Substitutions in a minibinder against a WG repeat-containing protein

The target is a WG repeat-containing protein from Flavobacteriia.

Target sequence: MKKYLLLLLLSVSLNGMAQEKNHYKKVFNYGEYKTDWALVQNITGTYGFINKEGKEVVPAIYLKIYPFETHKNKKYALIKNVAGAYGFIDENGQEAVKAIYWKKEEATQQLTMLTKK

Starting binder sequence: DSEEKKRLRKRVIEIFKEYGVEIGEEGADEAVYILAVYAQSLKGLSEEEKMMHFTEALMKLIKVVASK

Predicted starting complex, target first:
Amino acid sequence: MKKYLLLLLLSVSLNGMAQEKNHYKKVFNYGEYKTDWALVQNITGTYGFINKEGKEVVPAIYLKIYPFETHKNKKYALIKNVAGAYGFIDENGQEAVKAIYWKKEEATQQLTMLTKK
Amino acid sequence: DSEEKKRLRKRVIEIFKEYGVEIGEEGADEAVYILAVYAQSLKGLSEEEKMMHFTEALMKLIKVVASK
């Protein structure tokens, strides 16, 4: 159905950068998820995190971000991207498990493999 | 804004409007950002998988914006 549109939008990843951040619809209290981070919600309704300097440490692109949980002495947070695919972010805001897994259990298994200790 | 970004913004607004959702220019720029970052996560997947993921992302983003 929208092959032209999808191809055109895919080209954004080649030209566009997710550099500029517009205004947030909502900024939540710091420390609810991780010390020094505040959950933020974009005007489109997706979630991310800013630090106390106001810098976006997790891009505000996720449909849902779950609480951080400890896995082998490191903390990870389950994320659900806008497509509904699951992954995990680490304490640096990086996708330790890429958000490409349709089932939460699949993403969890990947995390278990990464943290096997 | 580059001409490419302006064209993509306009296209996103048109897509959302086809689904009965008004997104505005600022929201459309955010949608382009979200989709661009998401597309980077799809590198390494087959073209069929990329299409499936990207289509689902777009449709769900429309729903998220509509639910405000």

All structures and binding effects described here are computed predictions, not measurements.

The first variant changes binder glycine 27 to lysine and lysine 68 to glutamine. Gly27, in helix 2, grazes target Ile43 and Thr44, while the terminal Lys68 sits near the like-charged target Lys25. The predicted effect is positive, and this variant becomes the running best. In a shifted pose, Lys27 rests on target Ile43, and Gln68 hydrogen-bonds to target Lys25 and meets Thr44 and Gly45. Relief of charge repulsion plausibly helps, although the two substitutions cannot be credited separately.

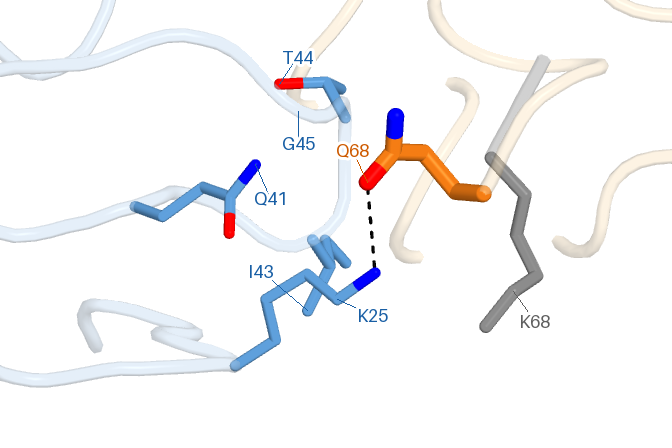
Binder lysine 68 to glutamine near target Lys25, Thr44 and Gly45, with the old side chain gray, the new one orange and target residues blue. Dashes in these pictures mark polar contacts in a single prediction; a bond that most other predictions lack is treated as absent in the text.

The next variant changes tyrosine 38 to asparagine and alanine 57 to lysine. Tyr38 lies against target Asn81 and Ala83, and Ala57 against target Val82 and Ala83. The result is a far poorer predicted binder. No reliable pose emerges, but losing an aromatic ring and adding a long, charged side chain could each disturb this patch.

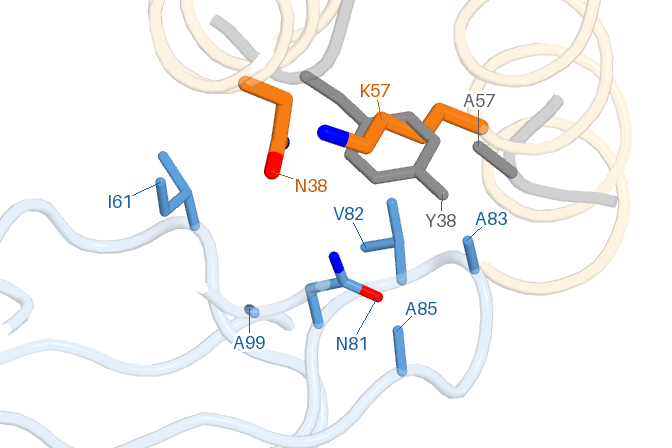
Binder tyrosine 38 to asparagine and alanine 57 to lysine, with target Asn81, Val82 and Ala83.

Aspartate 29 to serine is paired with valine 65 to asparagine. Asp29 hardly reaches target Gln19, and Val65 contacts target Thr44. The predicted effect is negative, so the running best stands. Ser29 hydrogen-bonds to target Glu20 and Asn65 to the backbone of target Thr44, but binder Val64 and Gln68 lose nearby packing. The added hydrogen bonds may not repay that loss and the cost of shedding water.

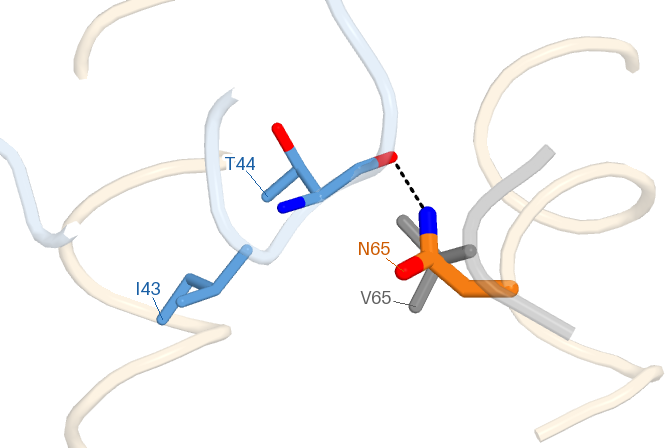
Binder valine 65 to asparagine, with target Ile43 and Thr44.

Leucine 42 to valine alters a helix 2 residue that only brushes target Ile100. This single substitution has a large negative predicted effect and leaves the pose uncertain. So light a contact does not explain the result. Valine, which branches close to the backbone and favors helices less than leucine, may unsettle the binder itself.

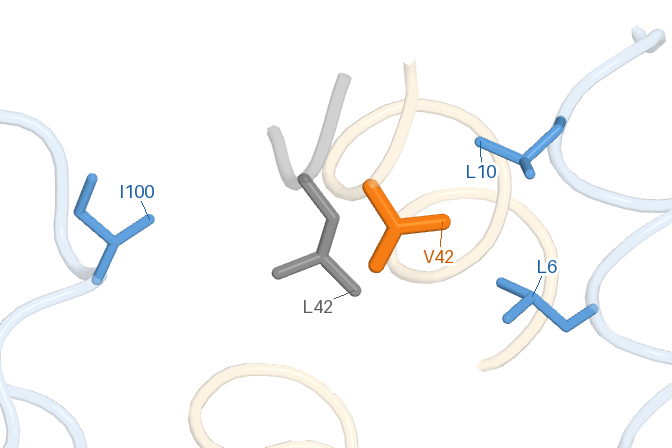
Binder leucine 42 to valine, overlaid on the earlier pose, with target Leu6, Leu10 and Ile100.

Another variant combines leucine 8 to isoleucine with isoleucine 34 to glutamine. Binder Leu8, in helix 1, meets target Leu8 and Leu9, while Ile34 sits among target Thr44, Thr46, Ile61 and Val82. It is a poorer predicted binder than the running best. Ile8 moves to target Ser11 and Asn15, and Gln34 hydrogen-bonds to both threonines while still touching Ile61. Reduced nonpolar packing at either site could be responsible.

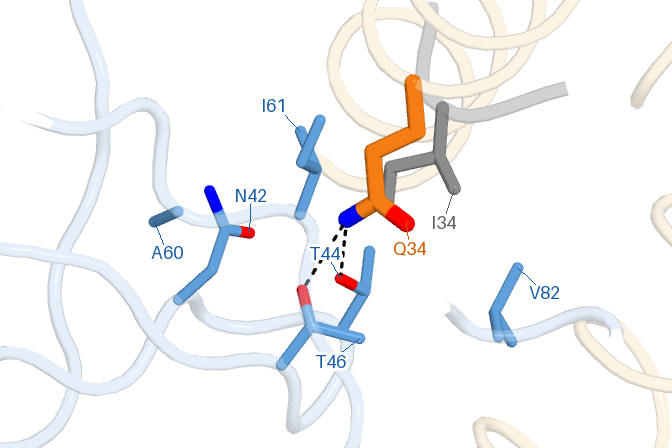
Binder isoleucine 34 to glutamine, with target Thr44, Thr46, Ile61 and Val82.

Isoleucine 34 to serine revisits that site, together with phenylalanine 54 to isoleucine in helix 3, where Phe54 touches target Leu5, Leu6 and Leu9. The predicted effect is roughly neutral, and neither substitution is kept. Ser34 retains only target Ile61, and Ile54 retains target Leu6 and Leu9. Either both positions tolerate smaller side chains, or a gain at one offsets a loss at the other.

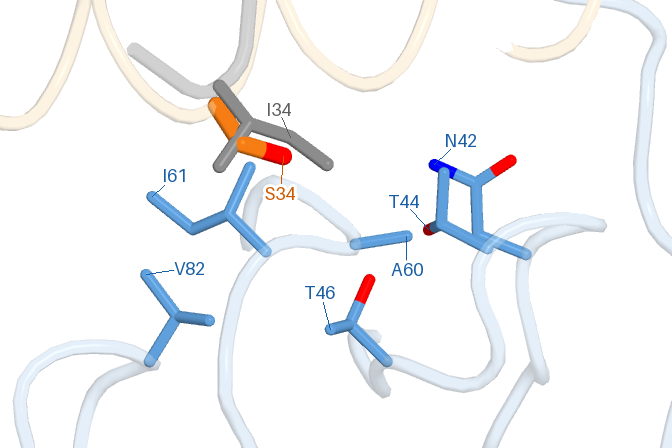
Binder isoleucine 34 to serine, with target Thr44, Thr46, Ile61 and Val82.

Aspartate 29 to asparagine comes with alanine 36 to serine. Both original residues make only glancing contact, Asp29 with target Gln19 and Ala36 with target Leu9, Val12, Leu14 and Met17. The pair yields a poorer predicted binder. Asn29 finds no stable partner, Ser36 presses against target Val12 and Met17, and binder Val37 and Gln40 lose target Leu14. A hydroxyl may be ill suited to these nonpolar surroundings.

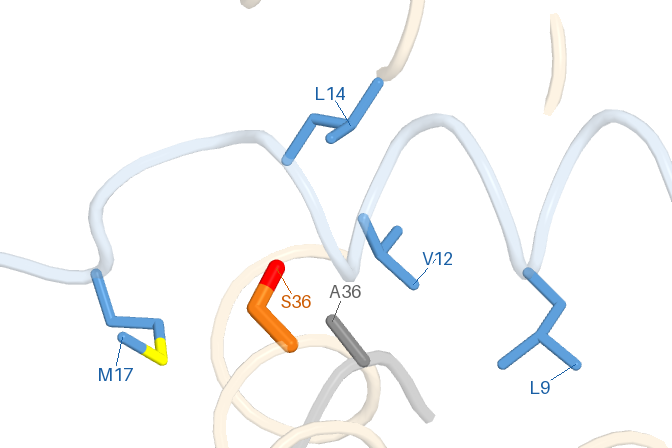
Binder alanine 36 to serine, with target Leu9, Val12, Leu14 and Met17.

Arginine 7 to glutamate reverses the charge of a helix 1 residue with no persistent target contact. Its predicted effect is positive, and Glu7 joins the running best. The glutamate only skims target Tyr4 and Leu8, so direct contact explains little. Elsewhere, binder Ile15 gains target Met1, and binder Glu30 forms a salt bridge with target Lys21. The negative charge might stabilize a helix rich in lysine and arginine.

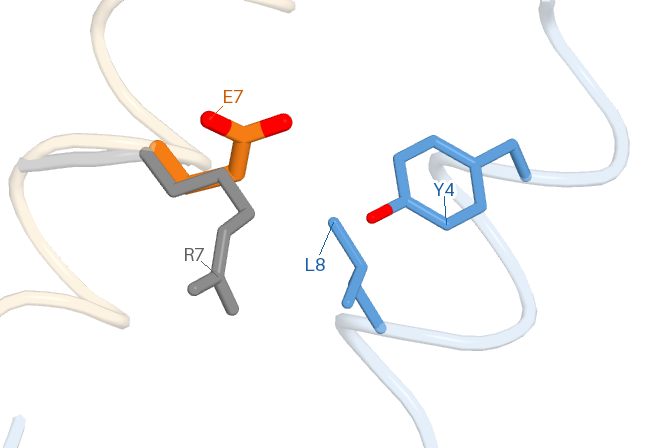
Binder arginine 7 to glutamate, with target Tyr4 and Leu8.

On that background, isoleucine 15 to valine and glutamate 30 to aspartate each remove a carbon. Ile15 contacts target Met1, Lys2 and Leu5, while Glu30 pairs with target Lys21, hydrogen-bonds to Asn42 and touches Ile43. Here the predicted effect is negative. Asp30 keeps the salt bridge and adds hydrogen bonds to target Ile43 and Thr44, but the pose moves, Val15 disengages, and binder Leu8 and Arg11 lose packing. Weaker anchoring of helix 1 may outweigh the polar gains.

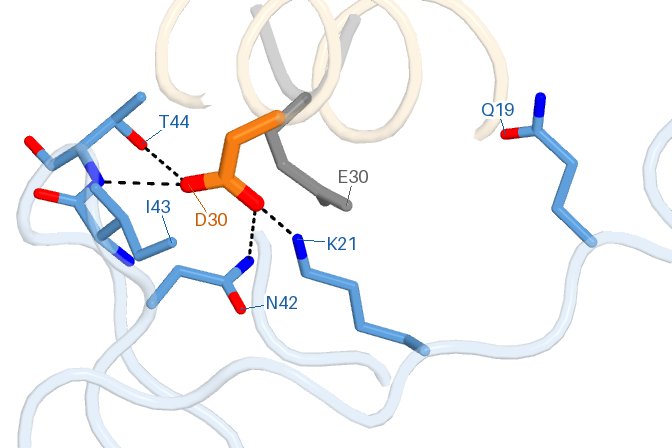
Binder glutamate 30 to aspartate, with target Lys21, Asn42, Ile43 and Thr44.

Glutamate 30 to aspartate is then combined with glutamate 56 to aspartate. Glu30 starts from the same contacts, and binder Glu56 lightly touches target Ala83. This is a much poorer predicted binder than the running best. Asp30 bonds to the backbone of target Ile43 and Thr44 but lacks the salt bridge, and Asp56 grazes target Ala83 and Trp102. Both Asp30 variants shift the pose and lose helix 1 contacts, suggesting that the shorter side chain pulls the binder out of place, though neither isolates it.

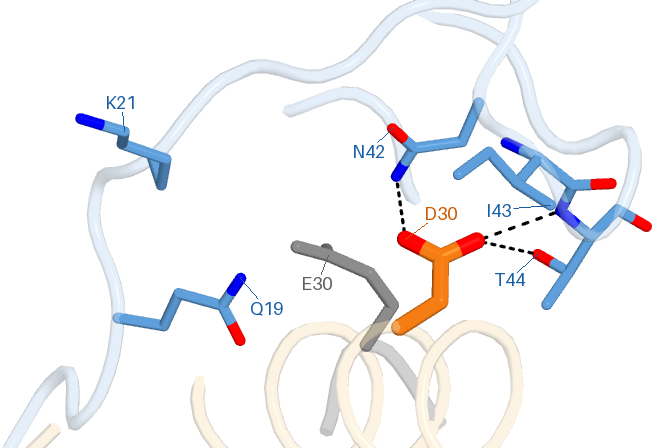
Binder glutamate 30 to aspartate, with target Gln19, Lys21, Asn42, Ile43 and Thr44.

Alanine 39 to tryptophan and glutamine 40 to valine alter neighbors in helix 2. Ala39 lies just within reach of target Leu6, Leu9 and Leu10, while Gln40 hydrogen-bonds to the target backbone at Leu9 and Val12 and rests on Leu14. The predicted effect is strongly negative. Trp39 meets target Leu10, but Val40 has no lasting contact. A valine side chain cannot form glutamine's hydrogen bonds, and tryptophan may be too bulky here.

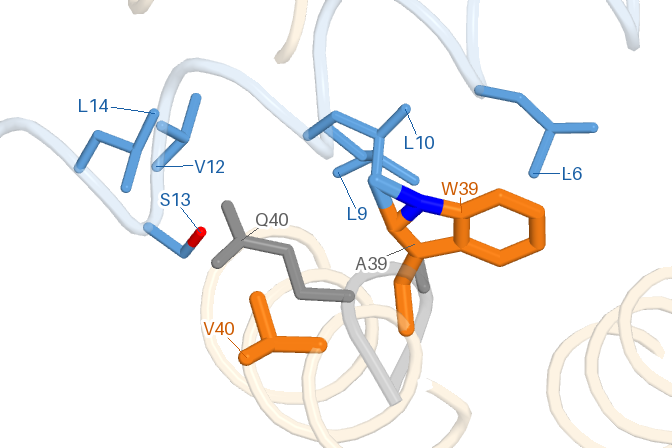
Binder alanine 39 to tryptophan and glutamine 40 to valine, with target Leu9, Leu10, Val12 and Leu14.

Tyrosine 38 to aspartate accompanies lysine 50 to phenylalanine. In the running best, Tyr38 contacts target Val82 and Ala83, and Lys50 brushes target Leu6 and Leu10. A far poorer predicted binder results, with no dependable pose. This echoes the Asn38 variant and suggests that a small polar residue cannot replace the ring, although both variants carry a second substitution.

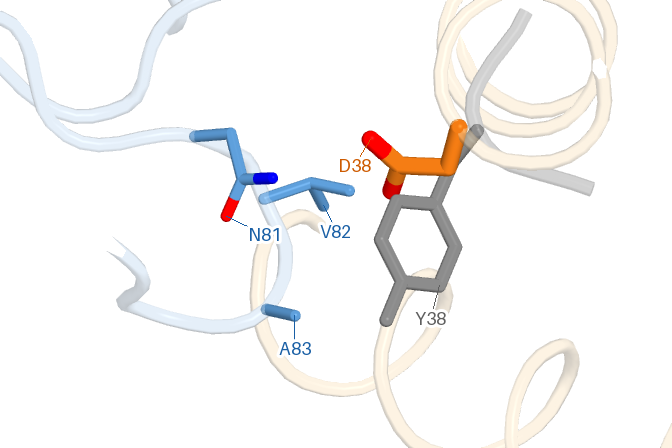
Binder tyrosine 38 to aspartate, overlaid on the earlier pose, with target Asn81, Val82 and Ala83.

Phenylalanine 54 to leucine and lysine 60 to glycine both fall in helix 3. Phe54 lies on target Leu5, Leu6 and Leu9, and Lys60 on target Ala83. The predicted effect is large and positive, and both enter the running best. Leu54 contacts target Leu6 and Leu10, while Gly60 scarcely touches target Val82. Binder Arg11, Leu35 and Lys50 gain packing on target Leu5, Leu9 and Leu10, respectively. Less bulk at one or both sites may let the target's leucine-rich helix settle more closely.

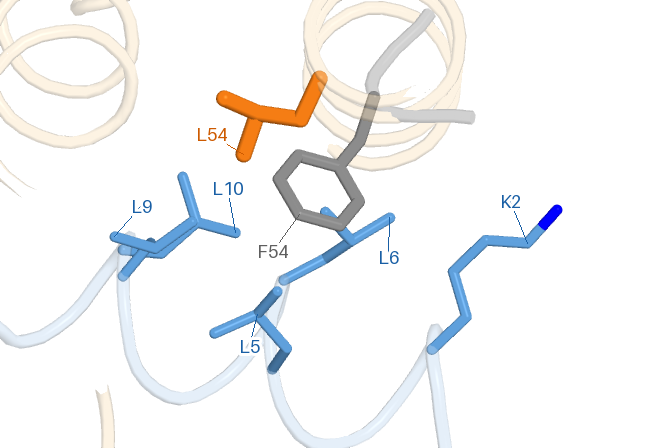
Binder phenylalanine 54 to leucine, with target Leu5, Leu6, Leu9 and Leu10.

Alanine 31 to histidine enlarges a helix 2 residue in faint contact with target Thr44. The variant is a poorer predicted binder. His31 now leans on Thr44, but binder Val64, Val65 and Gln68 lose target Leu63, Thr44 and Gly45, respectively. The ring appears to make its contact at the expense of the binder's C-terminal end.

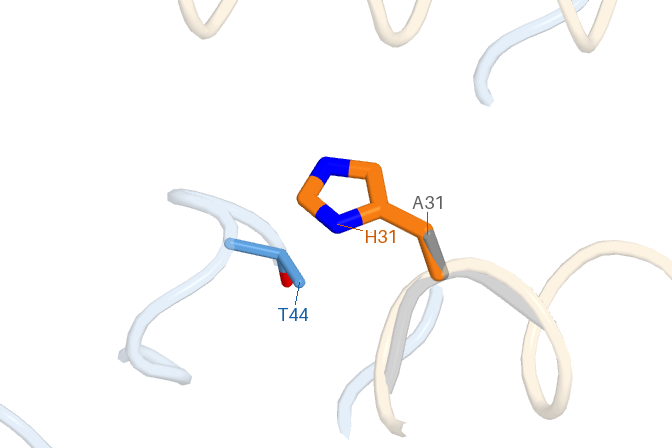
Binder alanine 31 to histidine, with target Thr44.

Leucine 8 to valine and leucine 58 to alanine trim side chains facing the target's N-terminal helix. Binder Leu8 touches target Leu8 and Leu9, and Leu58 touches target Lys2 and Leu5. Their joint predicted effect is negative. Val8 meets target Val12 instead, Ala58 holds no steady contact, and binder Arg11 and Val12 lose target Leu5. The shorter side chains probably leave that helix less well enclosed.

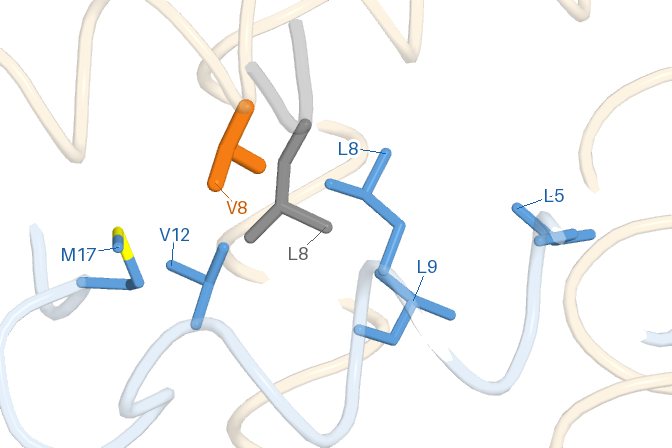
Binder leucine 8 to valine, with target Leu5, Leu8, Leu9 and Val12.

Glycine 60 to tyrosine places a ring where the binder only skims target Val82. The predicted effect is strongly negative. Tyr60 reaches target Leu63 and Val82, but the pose changes, and binder helix 1 loses contacts with target Leu5 and Leu9. Bulk here seems to buy local packing by disturbing the fit elsewhere.

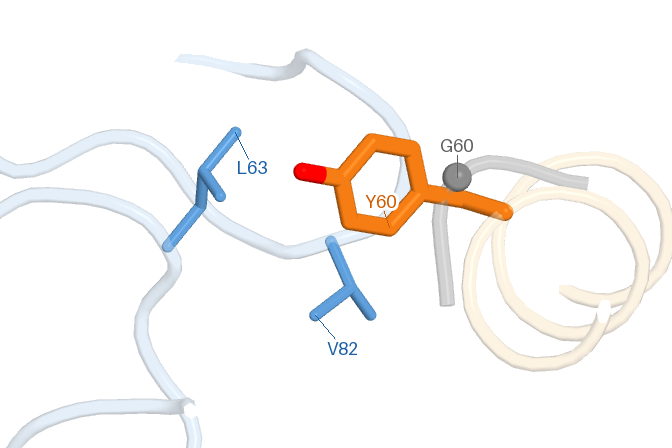
Binder glycine 60 to tyrosine, with target Leu63 and Val82.

The best design overall carries arginine 7 to glutamate, glycine 27 to lysine, phenylalanine 54 to leucine, lysine 60 to glycine and lysine 68 to glutamine. It is a far better predicted binder than the start, with a confidently modelled interface.

Final binder sequence: DSEEKKELRKRVIEIFKEYGVEIGEEKADEAVYILAVYAQSLKGLSEEEKMMHLTEALMGLIKVVASQ

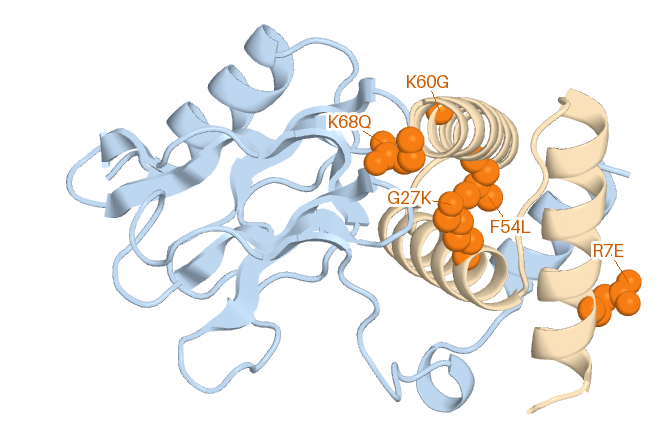
The whole final complex, with the target pale blue, the binder pale orange and side chains that differ from the start as orange spheres.

The predictions favor a binder that surrounds the target's leucine-rich N-terminal helix with aliphatic side chains: leucine at binder positions 8, 54 and 58, and isoleucine at 15. In helix 2, they favor glutamine at 40 to bond with the target backbone, tyrosine at 38 against target Asn81 and Ala83, and the reach of glutamate at 30 beside target Asn42. Binder Ile34 covers target Thr44, Thr46 and Ile61, though serine is tolerated there in one pairing. Toward the edges, the favored binder has Glu7, Lys27, Leu42 and a neutral Gln68 beside target Lys25. Many of these preferences rest on paired substitutions and remain inferences.

The predictions disfavor bulky rings at binder positions 31 and 60, valine at 42, and probably bulk at 39, polarity at 36 and small polar residues at 38. New hydrogen bonds or local packing do not by themselves make a better predicted binder, particularly when they come with a looser hold on the target's N-terminal helix.